A leucine sits exposed on a loop between two strands of the target, a single-stranded DNA-binding protein, where it forms a hydrophobic knob beside a sheet dotted with charged and aromatic side chains.

Target sequence: MSVNKVILVGRLGADPEIRYTLEGKPVATMRIATNEVINRGGTKETLTEWHRVVAFGRLAEICGEYLKVGTQVYLEGRLRTRKFEDKEGRERYITEVVAINLKILDRRENSNKASEFENREGKSKPAKEEPIDLSEDFSNFEEDDLPF

Starting binder, 65 residues in three helices: GKISNREFERLYAKAYRLVREEGKYKEAIALLEEILERADERDPFQYATNMILAQELLKIARENQ

Backbone model:
Amino acid sequence: MSVNKVILVGRLGADPEIRYTLEGKPVATMRIATNEVINRGGTKETLTEWHRVVAFGRLAEICGEYLKVGTQVYLEGRLRTRKFEDKEGRERYITEVVAINLKILDRRENSNKASEFENREGKSKPAKEEPIDLSEDFSNFEEDDLPF
Amino acid sequence: GKISNREFERLYAKAYRLVREEGKYKEAIALLEEILERADERDPFQYATNMILAQELLKIARENQ
Repeated sequence: MSVNKVILVGRLGADPEIRYTLEGKPVATMRIATNEVINRGGTKETLTEWHRVVAFGRLAEICGEYLKVGTQVYLEGRLRTRKFEDKEGRERYITEVVAINLKILDRRENSNKASEFENREGKSKPAKEEPIDLSEDFSNFEEDDLPF
Repeated sequence: GKISNREFERLYAKAYRLVREEGKYKEAIALLEEILERADERDPFQYATNMILAQELLKIARENQ
């Protein structure tokens, strides 16, 4: 038995890019940033990690329609490593997070400003802070249904 | 010259129709070889996605010509 699970809360670095597979299923590709504050010798530094995230089918459509640069999301997915040939014929490997579930955390920003305005850097971990309730829980991915 | 991600998307969609809807495999092969050569490497994640999709379609087109 094994576990392959990724959980991210982060923000998109660009609008999603949409493509279609051989079977006509949509593919959304996204770059999602997560930040971690570390303490190095009394000085705080922010480490940013960029994650390659892909979504398929209905979830990809939702990503393309509702997500933009800067949108904050919660997602669950799994790691997948793909192989391809670059222009020079060399094998390349890319590891990506295949999104299974996604929840938009700041889609309703205007309605949430009435209560609280921001979760600052010192409180960037939203463990205590309740996410924006958008009532969208997007999941339509089955394990054996990867289109490419 | 390199093609933008937007231009890649348009040309890939055309190649897709040539393969899946029209059966024009030789035309699709020529188009796919061109866009694979001209793909923009500046965004490595998008480049990888573009290359994977186009190479899979090219494989199908070559197998069916």

That leucine is the target's Leu22. The binder's first and third helices meet it, and the third also runs across the sheet, past the target's Arg19, Phe84 and Ile94. Every structure here, like every gain, loss or lack of change, is computed rather than measured.

## Trial 1: Tyr16

The mutation p.Tyr16Leu far outperforms the starting design in silico. In helix 1, tyrosine rests against the target's Leu22 and hydrogen-bonds to its backbone. Leucine gives up that bond but touches Tyr20, Thr21 and Leu22, while the binder's Arg20 and Leu53 also settle against this stretch. A smaller hydrophobic side chain probably lets the loop nestle closer. The mutation is carried forward.

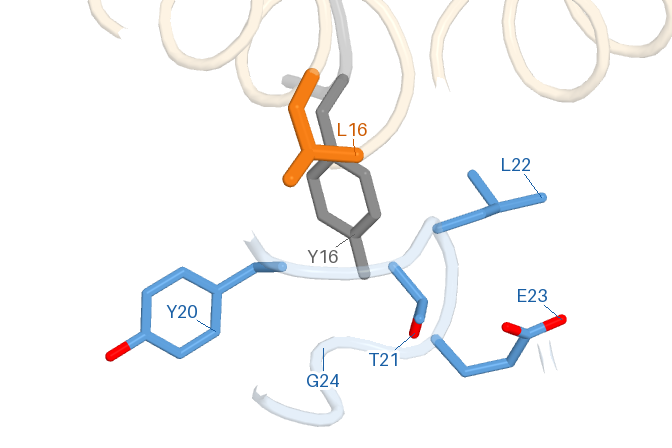
The p.Tyr16Leu site, with the old side chain gray, the new one orange and target residues Tyr20 through Gly24 blue. These views use one predicted model apiece and draw its polar contacts as dashes; the text follows the consensus of the predictions, so the two can differ.

## Trial 2: Glu37

Relative to the best design so far, p.Glu37Asp is predicted to be neutral. A backbone hydrogen bond from this helix 2 position to the target's Lys87 fades to a marginal contact, which suggests that it contributes little. Glu37 stays.

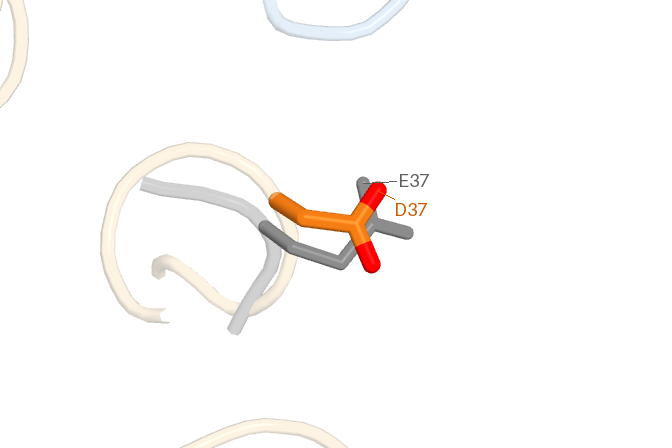
The p.Glu37Asp site, with no target residue near enough to draw.

## Trial 3: Tyr12

With p.Tyr12Ile, the design is far less likely to bind, by the model. Tyrosine reaches from helix 1 to hydrogen-bond with the backbone of the target's Tyr20, whereas isoleucine finds no lasting contact. Helix 3 also loses contacts with the target's Thr29 and Ile94, so the short, branched replacement may disturb how the whole binder sits.

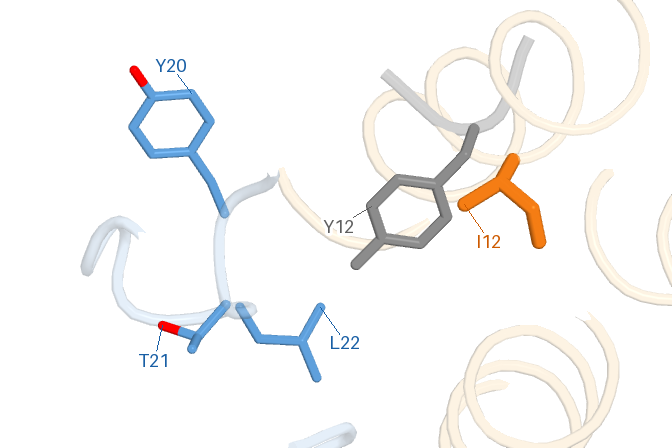
The mutation p.Tyr12Ile beside target Tyr20, Thr21 and Leu22.

## Trial 4: Gln46

In helix 3, p.Gln46Tyr underperforms in silico. Both side chains lie against the target's Glu17, but tyrosine replaces a hydrogen bond to Thr29 with simple packing. The binder's Asp43 also loses its salt bridge to the target's Arg31. This polar patch may accommodate a slim amide more easily than a ring.

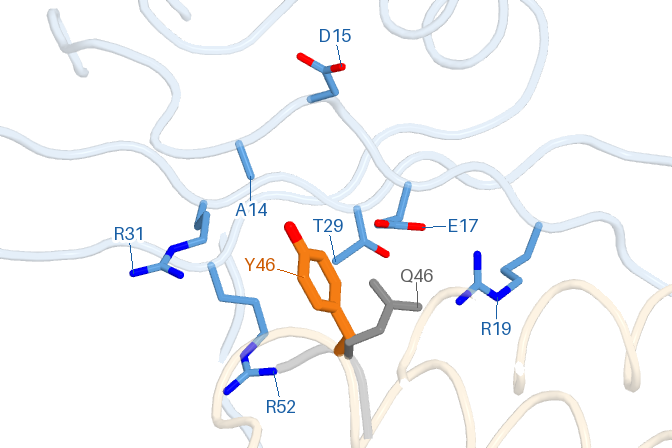
The mutation p.Gln46Tyr among target residues including Glu17, Thr29 and Arg31.

## Trial 5: Ala39

The loop mutation p.Ala39Gln is predicted to be deleterious. Either residue only grazes the target's Lys87, and the binder's Phe8 gains a contact with the target's Arg19. The contacts do not explain the decline.

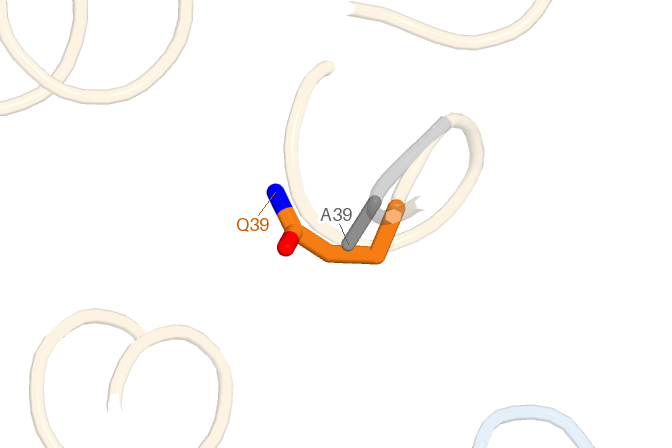
The p.Ala39Gln site, with no target residue in drawing range.

## Trial 6: Tyr12

The model rates p.Tyr12Phe as less likely to bind. Removing the hydroxyl removes the hydrogen bond to the target's Tyr20, and the ring leans on Leu22 instead. The binder's Arg20 and Leu53 lose the packing they acquired in trial 1. Since isoleucine fares worse still, both ring and hydroxyl plausibly help here, and Tyr12 stays.

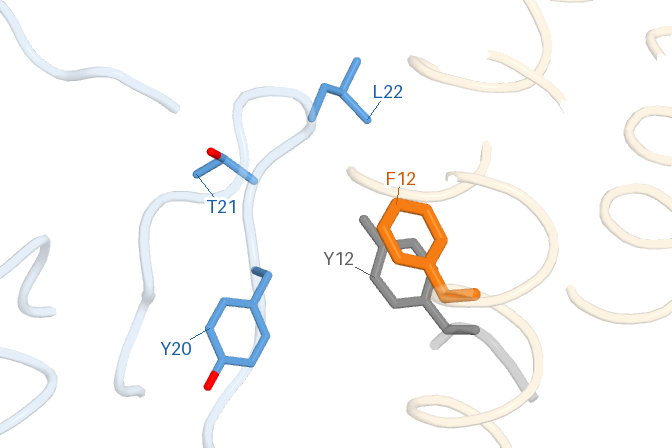
The mutation p.Tyr12Phe facing target Tyr20, Thr21 and Leu22.

## Trial 7: Asn50

The variant p.Asn50Arg performs on a par with the best design so far in silico. Asparagine in helix 3 hydrogen-bonds to the target's Arg19, while arginine has no steady partner. New contacts, including a salt bridge from the binder's Glu9 to that same Arg19, may offset this loss and that of the binder's Tyr12 hydrogen bond. Asn50 is retained.

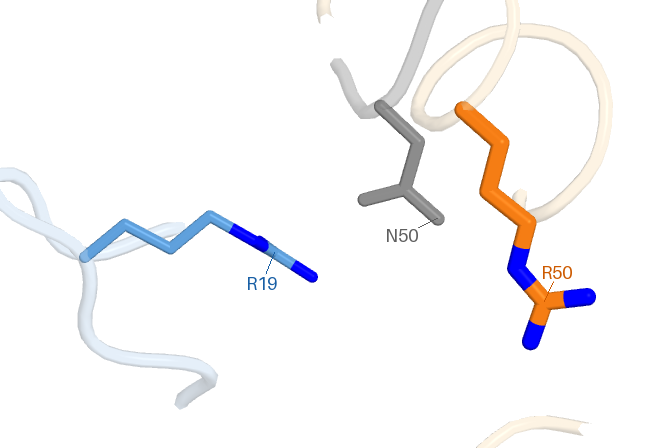
The mutation p.Asn50Arg next to target Arg19.

## Trial 8: Phe45

A neutral effect is predicted for p.Phe45Ser. Phenylalanine, early in helix 3, lies against the target's Arg52 and Ile94. Serine keeps the Arg52 contact and adds hydrogen bonds with Glu96 and, through the backbone, Arg82. Polar bonding seems to compensate for lost hydrophobic surface, but the mutation is not adopted.

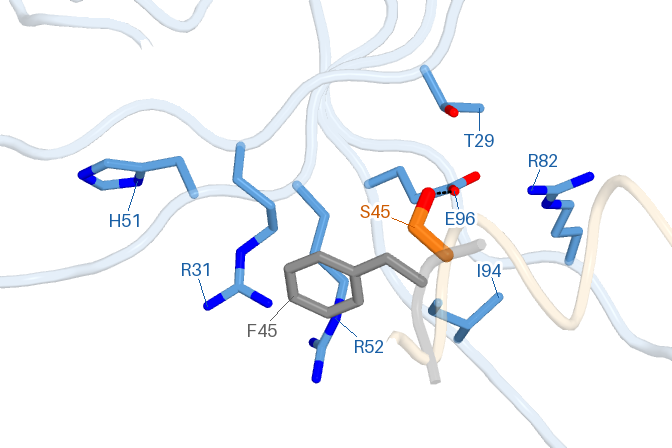
The mutation p.Phe45Ser amid target residues including Arg52, Arg82, Ile94 and Glu96.

## Trial 9: Leu57

In silico, p.Leu57Tyr underperforms. Leucine in helix 3 only brushes the target's Leu22, while tyrosine presses against Thr21 and Leu22 and bonds to the latter's backbone. However, the binder's Phe45, Gln46 and Leu53 each lose a contact. The larger ring may gain its local grip by shifting the rest of the helix.

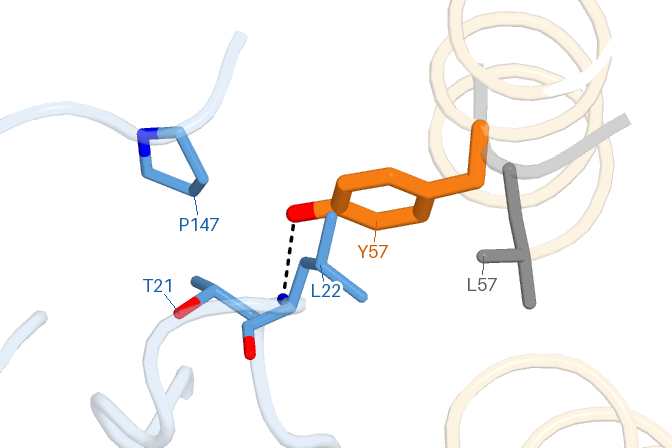
The mutation p.Leu57Tyr near target Thr21, Leu22 and Pro147.

## Trial 10: Leu16

The mutation p.Leu16Asn is predicted to be strongly deleterious. Leucine's packing along the target's Tyr20, Thr21 and Leu22 gives way to hydrogen bonds with the backbone of Tyr20 and Thr21. Tyrosine and asparagine both offer hydrogen bonds here and both trail leucine, so a compact nonpolar fit appears to matter more. Polar groups must shed water to bond, which can cancel the benefit.

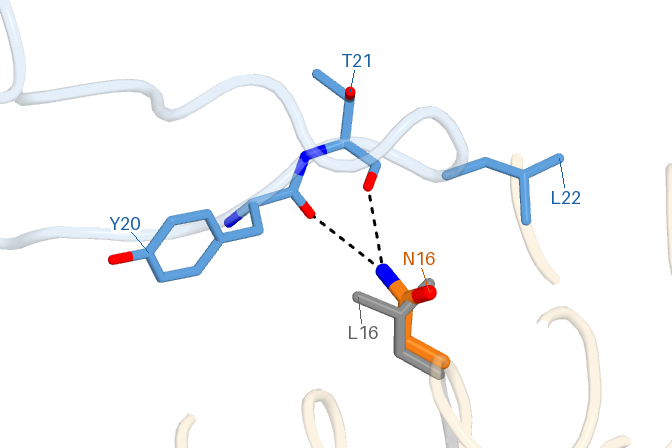
The mutation p.Leu16Asn alongside target Tyr20, Thr21 and Leu22.

## Trial 11: Pro44

With p.Pro44Tyr, the design is more likely to bind, by the model. Proline at the start of helix 3 scarcely reaches the target's Ile94. Tyrosine lies against Phe84, Tyr93 and Ile94 and hydrogen-bonds to the Tyr93 backbone. Covering this hydrophobic patch probably outweighs the lost bond between the binder's Tyr47 and the target's Lys87. Tyr44 joins Leu16 in the best design so far.

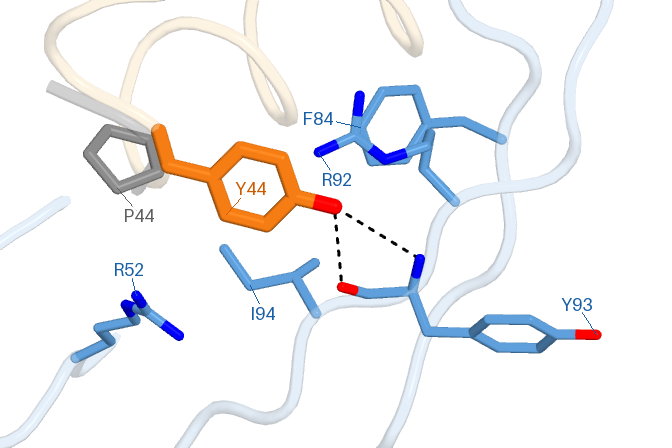
The mutation p.Pro44Tyr with target Arg52, Phe84, Arg92, Tyr93 and Ile94.

## Trial 12: Asn64

Near the binder's C terminus, p.Asn64Arg makes no appreciable difference in silico. Asparagine has no stable target contact and arginine merely skims the target's Leu22, as one might expect at the fringe of an interface. The mutation is left out.

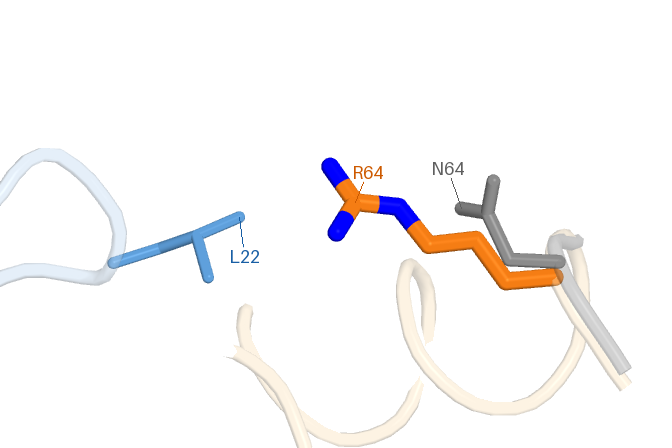
The mutation p.Asn64Arg close to target Leu22.

## Trial 13: Arg20

By the model, p.Arg20Pro is far less likely to bind. Arginine rests on the target's Leu22 and hydrogen-bonds to its backbone. The variant cannot be placed reliably on the target, so its contacts are unknown. Proline lacks both arginine's reach and a backbone amide hydrogen, and it may distort helix 1.

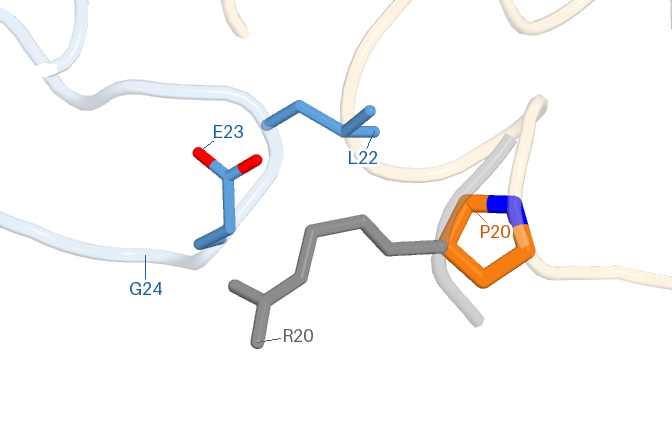
The p.Arg20Pro variant laid onto the earlier design's pose, by target Leu22, Glu23 and Gly24.

## Trial 14: Glu41

Shortening a loop side chain through p.Glu41Asp is predicted to be neutral. Neither acid holds a steady target contact in this comparison, and the charge is preserved, which probably explains the indifference. Glu41 remains.

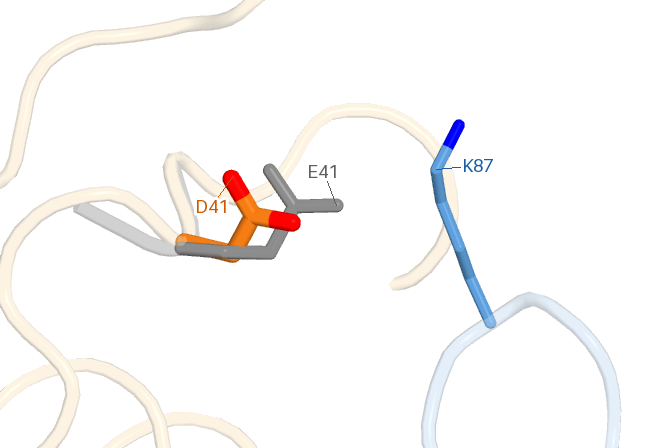
The mutation p.Glu41Asp and target Lys87.

## Trial 15: Leu53

The mutation p.Leu53Trp is predicted to be beneficial. Leucine in helix 3 touches the target's Arg19, Thr21 and Phe148, and tryptophan keeps these while extending to Tyr20 and Val27. Helix 3 also gains hydrogen bonds to the target's Glu17 and Arg52, although helix 1 loses contacts, including the Tyr12 hydrogen bond. The broad indole seems to cover this part of the sheet more fully. It is carried forward.

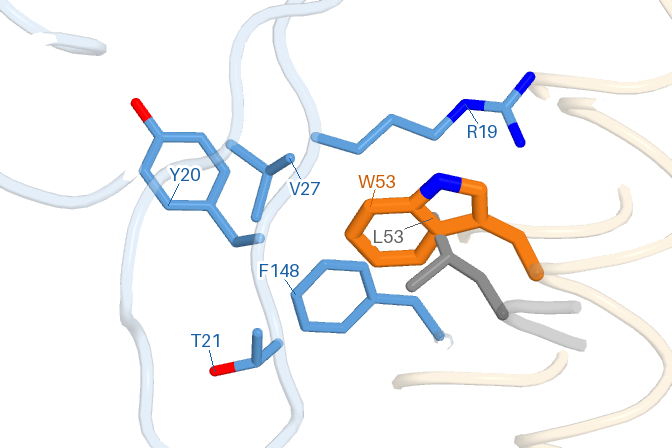
The mutation p.Leu53Trp against target Arg19, Tyr20, Thr21, Val27 and Phe148.

## Trial 16: Thr49

Against the best design so far, p.Thr49Lys underperforms in silico. Threonine in helix 3 hydrogen-bonds to the target's Arg52. Lysine instead forms a salt bridge with Glu17 and lies against Thr29 and Arg19, bringing two positive charges together. That repulsion and the lost bond may cost more than the bridge returns, and Thr49 stays.

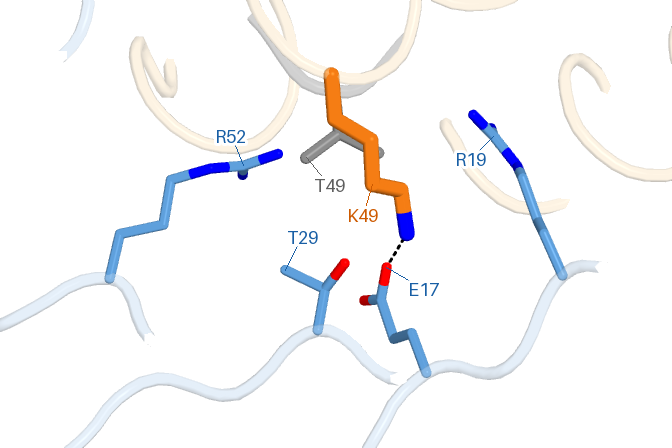
The mutation p.Thr49Lys among target Glu17, Arg19, Thr29 and Arg52.

## What the target wants

The overall best design combines p.Tyr16Leu, p.Pro44Tyr and p.Leu53Trp. It far outperforms the start in silico, and its interface is predicted with confidence.

Final sequence: GKISNREFERLYAKALRLVREEGKYKEAIALLEEILERADERDYFQYATNMIWAQELLKIARENQ

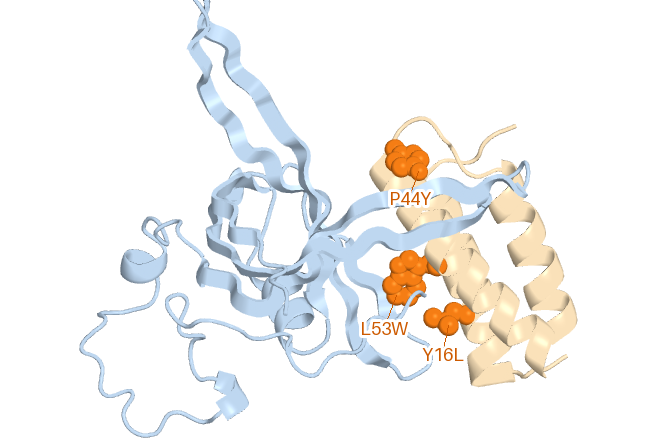
The final complex, with the target pale blue, the binder pale orange and side chains that differ from the start as orange spheres.

The predictions favor hydrophobic side chains sized to three patches. The target's Leu22 loop suits a compact leucine at binder position 16, with Arg20 bonding to the loop's backbone. The patch of Phe84, Tyr93 and Ile94 suits a tyrosine at position 44, supported by the binder's Tyr47, Ala48, Met51 and Ile52. The surface around the target's Arg19, Val27 and Phe148 suits a broad tryptophan at position 53.

Between these patches, the predictions favor modest, uncharged polar residues such as the binder's Gln46 and Thr49. They also favor keeping Tyr12 and Ala39, for less certain reasons, while the replacements tried at 37, 41, 45, 50 and 64 change little. They argue against asparagine or tyrosine at 16, proline at 20, tyrosine at 46 or 57, and lysine at 49 beside the target's Arg19. In these models, a new hydrogen bond or salt bridge is no guarantee of improvement, so each is best weighed against the contacts it displaces.